Tuning a nanobody against a bacterial PepSY domain-containing protein

The target is a bacterial PepSY domain-containing protein: MPDRTTLCVGDRIRLLAVPACDLAQREREIAAGNVNPNATATVIERIIANDPIVTIERVDKFGAAWFEVEFAEADGIHYHSLTILDDESWERLDP

The starting nanobody, numbered sequentially rather than by an antibody scheme: QVQLQESGGGLVQAGGSLRLSCAASGSLDDFAIMGWYRQAPGKEREFVAGISFFGRTIYADSVKGRFTISRDNAKNTVYLQMNSLKPEDTAVYYCAVGVGRYFSLTSLRNLEPHYWGQGTQVTVSS

Predicted structure:
């Protein structure tokens, strides 16, 4: 199982899938009638479809590794920040 | 639970400057997005400025060029430098943070932060 605590700024990873917890949360939100179910799952799906390779840009004081992506929208560029989970949803590229 | 403590508010003459600070603490993981909002008497709370964990900033059009948001990630503290203050800037200013594993910096414009401070009064006299 990949270990996010070994990631450093500059490391590249490939997103392989939406994490299972995000999919489960989206299912619960849909069942509850939420009109905007789990945006995390939707953004990850979009990243994978567009370019699944992202670069770690920050490791916070709790050891979480973060990346940021941008998508052009009709009203401008939208920035999305995400952290990596300890699961099989990603793989490291350039150790 | 997250605790936010604003400081730096007060009375200032038009054209003057103030610097607001907000220290964030609590048992939660990192604070990916921090921001400032304000509420003038008789108006709805509105977005002022936001900053991502990566240092990207966004501003309401009414404050661009006059206000600067910054953060110190080591201290979990966000700052708002307010220059060229106008009477229209009079409001209670609120610190806010977003926590979790995903954030959109643009979503701060839609009042989606998870935690809010108690607010600090800024009064700009003519």
């Amino acid at each position: 199982m990949p270990d996010r605590t070994t990631l450093c700024v500059g490391d590249r990873i490939r997103l392989l899938a939406v994490p299972a917890c995000d999919l489960a949360q989206r299912e619960r939100e849909i069942a509850a009638g939420n009109v905007n179910p789990n945006a995390t799952a939707t953004v990850i799906e979009r990243i994978i479809a567009n370019d699944p390779i992202v670069t770690i840009e920050r490791v916070d004081k709790f050891g979480a590794a973060w990346f940021e992506v941008e998508f052009a929208e009709a009203d401008g560029i939208h920035y999305h920040s995400l952290t990596i989970l300890d699961d099989e949803s990603w793989e490291r590229l350039d150790p | 639970q997250v605790q936010l403590q604003e400081s730096g508010g007060g009375l200032v003459q038009a054209g003057g400057s103030l610097r607001l600070s907000c220290a964030a603490s609590g048992s939660l993981d990192d604070f990916a997005i921090m921001g400032w909002y304000r509420q003038a008497p008789g108006k709805e709370r509105e977005f002022v400025a936001g900053i991502s964990f990566f240092g990207r900033t966004i501003y309401a059009d009414s404050v661009k060029g006059r206000f600067t948001i910054s953060r110190d990630n080591a201290k979990n503290t966000v700052y708002l430098q307010m220059n060229s203050l106008k009477p229209e800037d009079t409001a209670v200013y609120y610190c806010a943070v977003g926590v979790g594993r995903y954030f959109s910096l643009t979503s701060l414009r839609n009042l989606e932060p998870h935690y809010w401070g108690q607010g600090t009064q800024v009064t700009v006299s003519s």

Nothing here is measured: every structure and every effect on binding is a prediction.

The first mutant is F53D/L105V. The binder's F53, in CDR2, rests against target R58, D60 and W66, while L105, in CDR3, forms a backbone hydrogen bond with target Y79. In the model, the pair seems to diminish affinity, so the starting design stays the running best. No reliable pose emerges, perhaps because aspartate puts a negative charge near target D60.

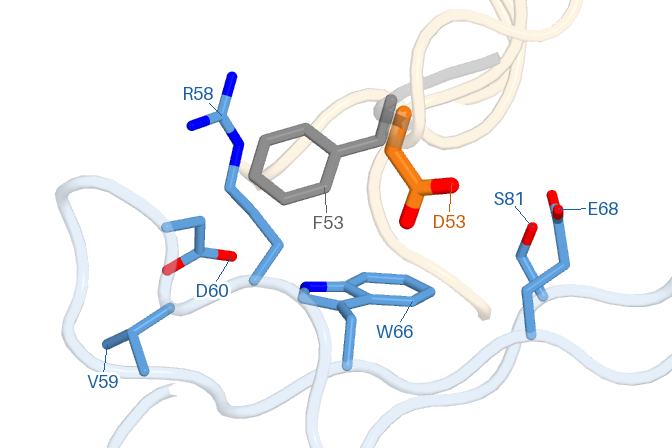
F53D overlaid on the earlier pose near target R58, D60 and W66, with the old side chain gray, the new one orange and target residues blue. Only one of the repeated predictions is pictured each time, with dashes for its possible hydrogen bonds; the text follows the consensus of the predictions, so the two can differ.

R56Y/T106I changes an arginine that forms a salt bridge with target E68 and touches Y79, and a threonine that leans on target H78. In terms of predicted binding, it is a step backward from the running best. Its placement is uncertain, but tyrosine cannot supply the charge that pairs with E68.

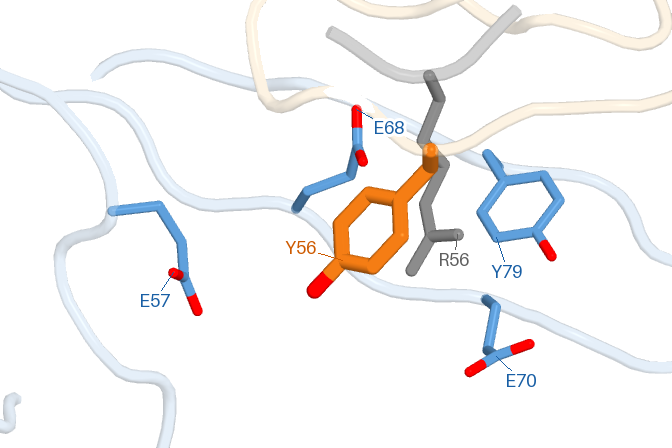
R56Y beside target E57, E68 and Y79.

F54R/T106A revisits that threonine and replaces a CDR2 ring lying across target E57, R58, W66, F67, E68 and S81. When it is introduced into the running best, modelled binding is weakened. There is no dependable pose, though arginine may suffer beside target R58 despite the nearby glutamates.

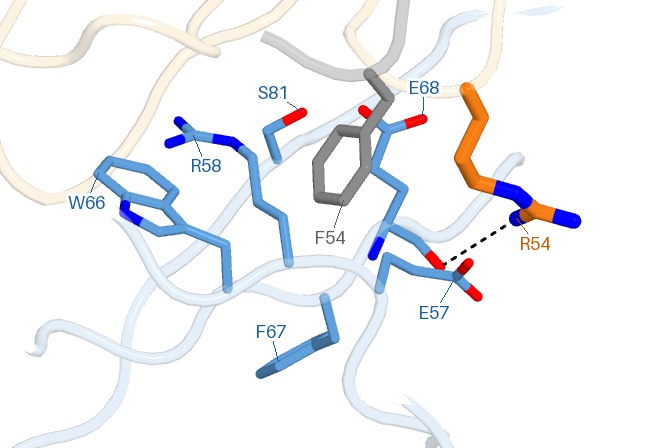
F54R among target E57, R58, W66 and E68.

F53S/G100D alters the ring on target R58, D60 and W66, plus a CDR3 glycine that only grazes W66. Carrying it, the nanobody is expected to be a weaker binder than the running best. The complex is poorly defined. Serine offers little nonpolar surface, and aspartate may restrict a loop that needs glycine's flexibility.

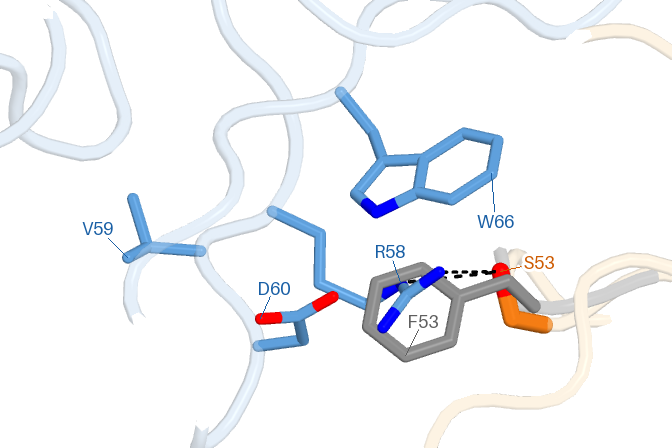
F53S near target R58, D60 and W66.

F54Q/T106V returns to the ring spanning target E57 and W66 and the threonine on target H78. It seems to lower predicted affinity, and yields no trustworthy pose. Glutamine may be too polar for a patch that a hydrophobic side chain covered.

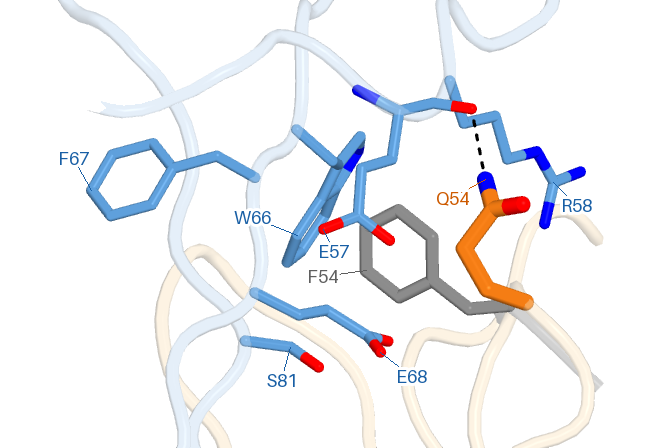
F54Q with target E57, R58, W66 and E68.

F31T/F103L replaces two phenylalanines. The binder's F31, in CDR1, has no consistent target contact, while F103 sits on target W66 and pairs its backbone with S81. For computed binding, this is an improvement, and it becomes the running best. L103 keeps both interactions, and T31 now meets target R58, D60 and W66. The binder's D30 stops resting on target D60 and F62 and forms a salt bridge with R58. Smaller side chains may let CDR1 settle into a better charge pairing, though neither replacement can be credited alone.

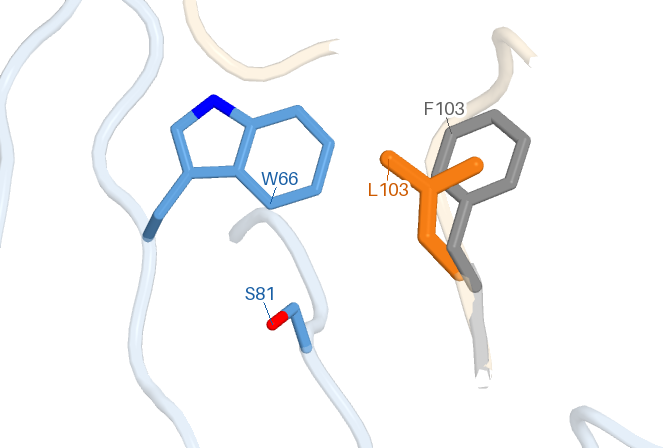
F103L next to target W66 and S81.

D29S/R56V removes an aspartate that touches target F62 near the like-charged D60, and the arginine bridging to target E68. With it in the running best, predicted binding is greatly weakened. No pose is convincing, but losing the salt bridge plausibly outweighs any relief from repulsion.

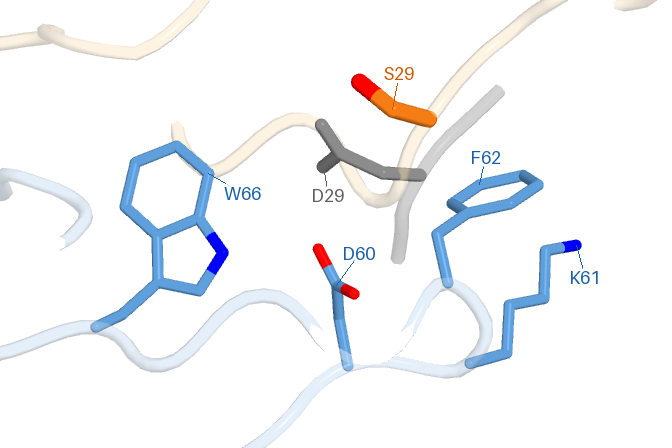
D29S near target D60, K61 and F62.

L28F/G100K enlarges two marginal contacts: L28 brushes target K61 and F62, and G100 brushes target W66. This mutant is probably a much weaker binder than the running best, by prediction. The model cannot place it reliably. A light contact need not mean there is room to fill.

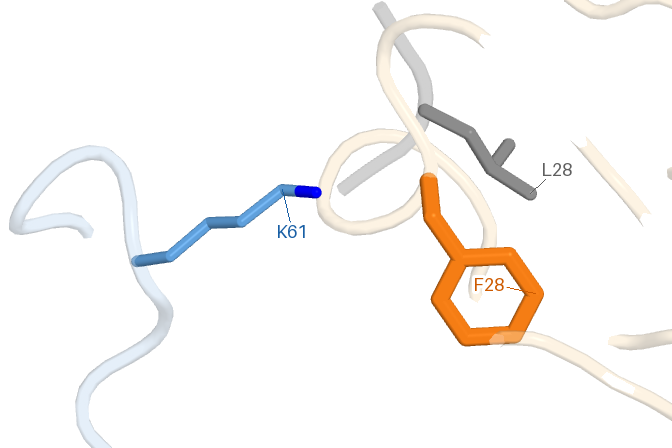
L28F overlaid on the earlier pose beside target K61.

F54L/T106Q changes the ring now resting on target E57 and R58, and the threonine on target H78. The pair seems to enhance modelled affinity and is carried forward. L54 lies against target E57 and E68, while Q106 keeps H78 and adds a hydrogen bond to the backbone of target I77. The binder's F53 also gains contact with target W66 and S81, and L105 with Y79. Leucine may stay hydrophobic while giving its neighbor room, and glutamine has polar reach that the isoleucine, alanine and valine tried at 106 lack.

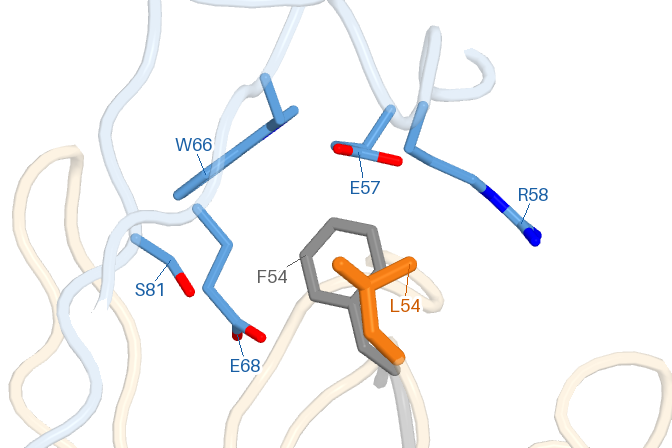
F54L among target E57, R58, W66 and E68.

G100I/R101D alters the glycine by target W66 and an arginine that forms a salt bridge with target D22, hydrogen bonds to the T83 backbone and touches L85. In predicted binding, it is a long step backward from the running best. The pose is unresolved, but reversing the charge likely turns attraction to D22 into repulsion.

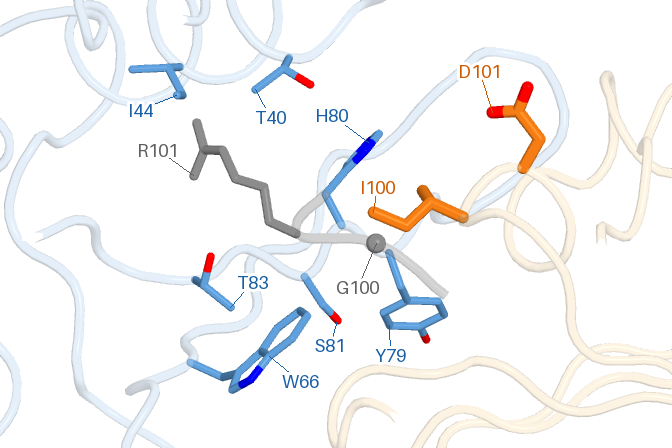
R101D and G100I overlaid on the earlier pose, with target T40, W66, S81 and T83.

F53P/L54Y replaces neighbors that cover target R58, W66 and S81, and target E57 and E68, respectively. When it enters the running best, computed binding falls sharply, with no credible pose. Proline may distort CDR2, and tyrosine may bring back unwanted bulk.

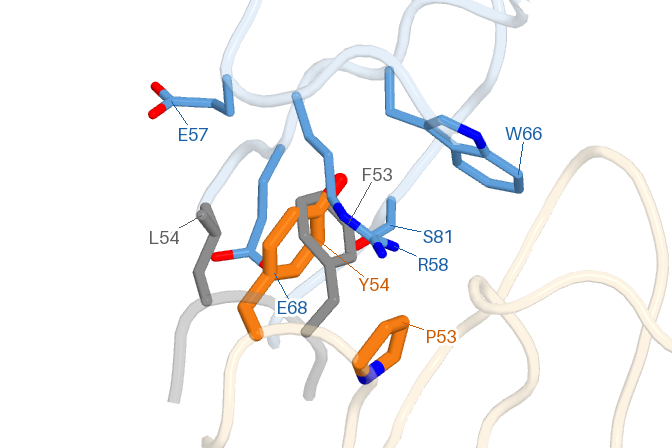
L54Y and F53P beside target E57, R58, W66 and E68.

In L28I/Y102W, the original leucine makes a backbone hydrogen bond to target K61. The tyrosine nestles among target A39, T40, V43, H80 and L82 and hydrogen bonds to H80. Carrying both replacements, the nanobody is predicted to bind far more weakly than the running best. Yet W102 keeps all the tyrosine's contacts. I28 only skims K61, a small change that hardly explains so large a loss.

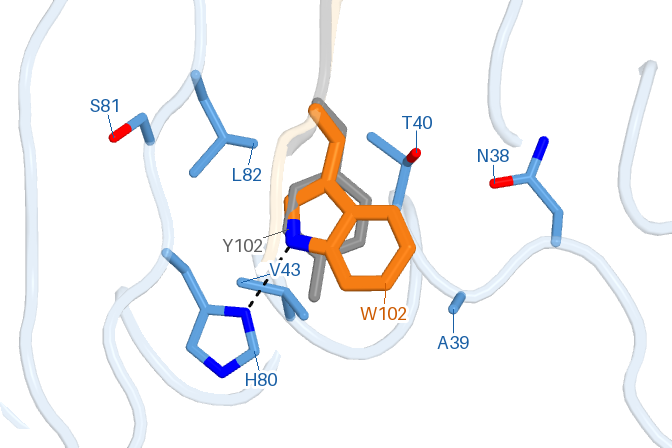
Y102W among target A39, T40, V43, H80 and L82.

L105W/Q106H puts rings in place of the leucine paired with target Y79 and the glutamine contacting target I77 and H78. It seems to diminish predicted affinity severely, and its position is uncertain. Tryptophan may crowd the backbone pairing, and histidine may miss glutamine's hydrogen bond.

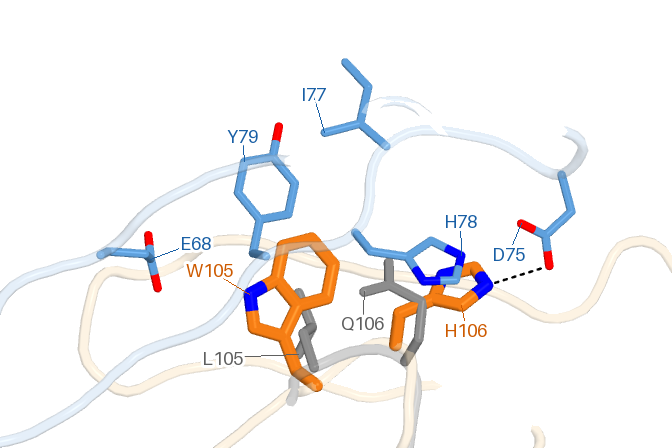
Q106H and L105W along target I77, H78 and Y79.

F53M/L105F changes the ring on target R58, W66 and S81 and the leucine on target Y79. For modelled binding, it is a major setback from the running best. No firm pose results. Both new residues are hydrophobic, which suggests that shape also matters at one or both sites.

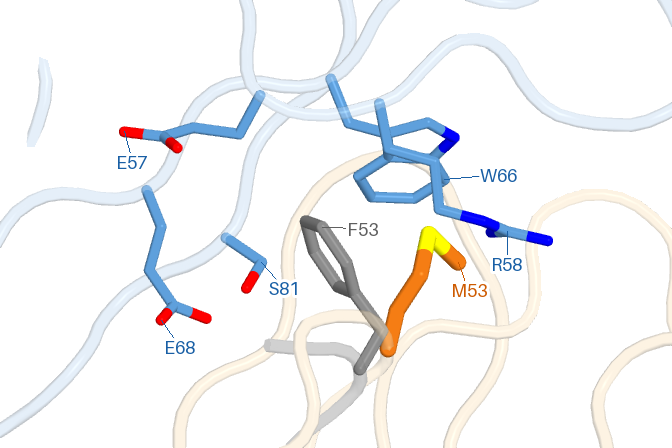
F53M near target R58, W66 and S81.

D30R/R56V replaces the binder's salt bridge partners for target R58 and E68. When it is added to the running best, binding is predicted to weaken drastically. The arrangement is unclear, but neither bridge can survive, and the new arginine would probably face R58.

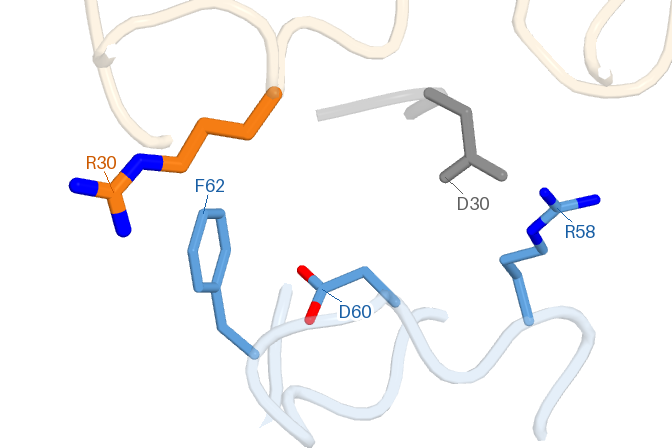
D30R overlaid on the earlier pose near target R58, D60 and F62.

S52D/G100A changes a serine that hydrogen bonds to target E68, along with the glycine by target W66. With it, the nanobody is expected to be a far weaker binder than the running best, and it finds no clear pose. Aspartate likely repels E68, so the result says little about alanine itself.

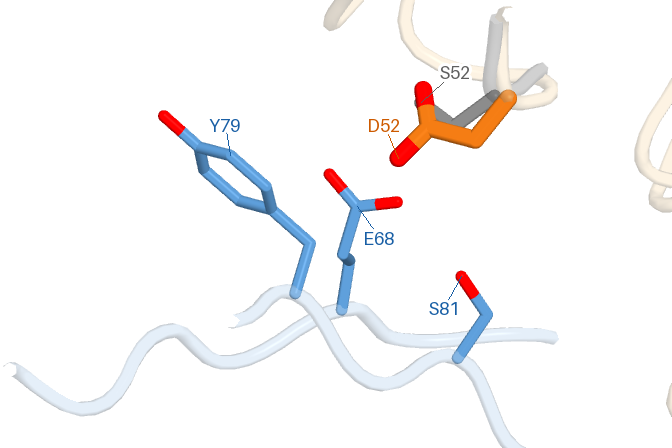
S52D overlaid on the earlier pose with target E68, Y79 and S81.

L54F/Y102R restores the ring by target E57 and E68 and replaces the tyrosine in the pocket around target V43 and H80. It seems to cut computed affinity steeply. R102 still hydrogen bonds to H80 and adds a bond to the target's N38 backbone, but no longer packs against A39 or H80. F54 adds target R58, while the binder's F53 loses W66 and S81 and L28 loses its bond to K61. Arginine may fill the pocket poorly, and the ring at 54 may displace its neighbor.

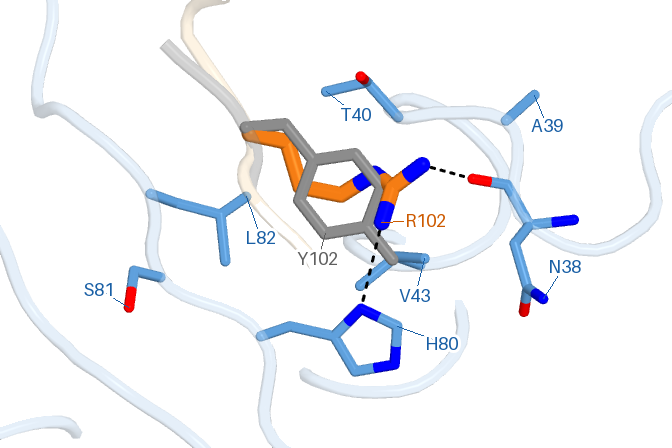
Y102R among target N38, T40, V43, H80 and L82.

F53V/S107P replaces the ring on target R58, W66 and S81 and a CDR3 serine with no lasting target contact. In terms of predicted binding, it improves on the running best and takes its place. V53 keeps W66 and S81, and its backbone hydrogen bonds to R58, as does that of the binder's D30. P107 settles on target D75 and G76. The binder's T31 gains target D60 and L54 gains R58, although L28 lets go of K61. Compact valine may let the loops approach more closely, while proline may steady CDR3; their shares cannot be separated.

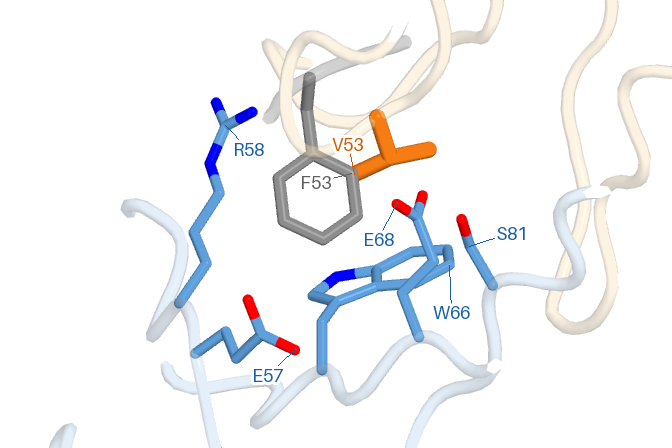
F53V beside target R58, W66 and S81.

L103F/R109H restores the ring at a position touching target W66 and S81, and changes an arginine that just reaches target N36 and N38. Introduced into the running best, it greatly weakens modelled binding. F103 keeps leucine's contacts, and H109 makes no stable one. The binder's V53 loses target S81, D30 loses its backbone bond to R58, and D29 is no longer near D60. The larger ring may nudge the neighboring loops away, though R109H could contribute.

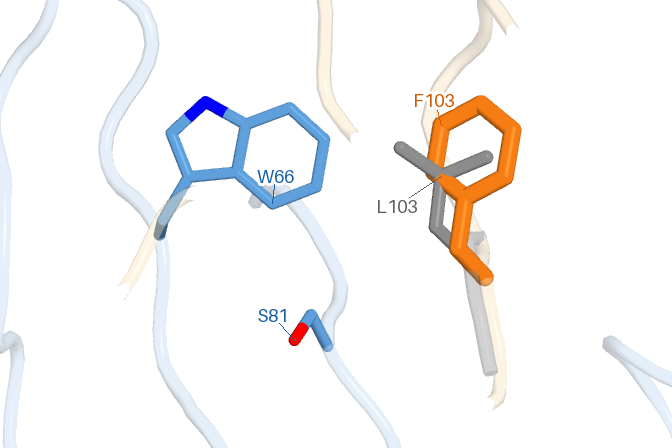
L103F against target W66 and S81.

The best design overall carries F31T/F53V/F54L/F103L/T106Q/S107P. It is predicted to bind far better than the starting nanobody, with a confidently modelled interface.

Its sequence is: QVQLQESGGGLVQAGGSLRLSCAASGSLDDTAIMGWYRQAPGKEREFVAGISVLGRTIYADSVKGRFTISRDNAKNTVYLQMNSLKPEDTAVYYCAVGVGRYLSLQPLRNLEPHYWGQGTQVTVSS

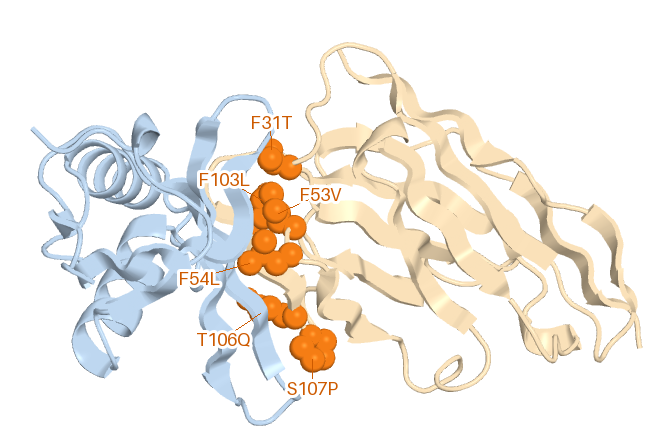
The final complex, with the target pale blue, the binder pale orange and side chains that differ from the start as orange spheres.

The predictions favor a CDR3 that pairs its backbone, at binder positions 101, 103 and 105, with target T83, S81 and Y79. Along that stretch they favor arginine at 101 for target D22, tyrosine at 102 for the pocket around V43 and H80, and leucines at 103 and 105. Glutamine at 106 and proline at 107 extend the contact to target H78, G76 and D75.

Around target W66 and R58, they favor modest side chains: threonine at binder position 31, valine at 53 and leucine at 54. The preferred polar partners are binder D30 for target R58, S52 for E68, and R56 for E57 and E68.

The models argue against reversing or removing those charges, placing an acid at 52 or 53, adding bulk at 54, 103 or 105, and replacing G100. Because every mutant pairs two replacements, these preferences remain inferences about the individual positions.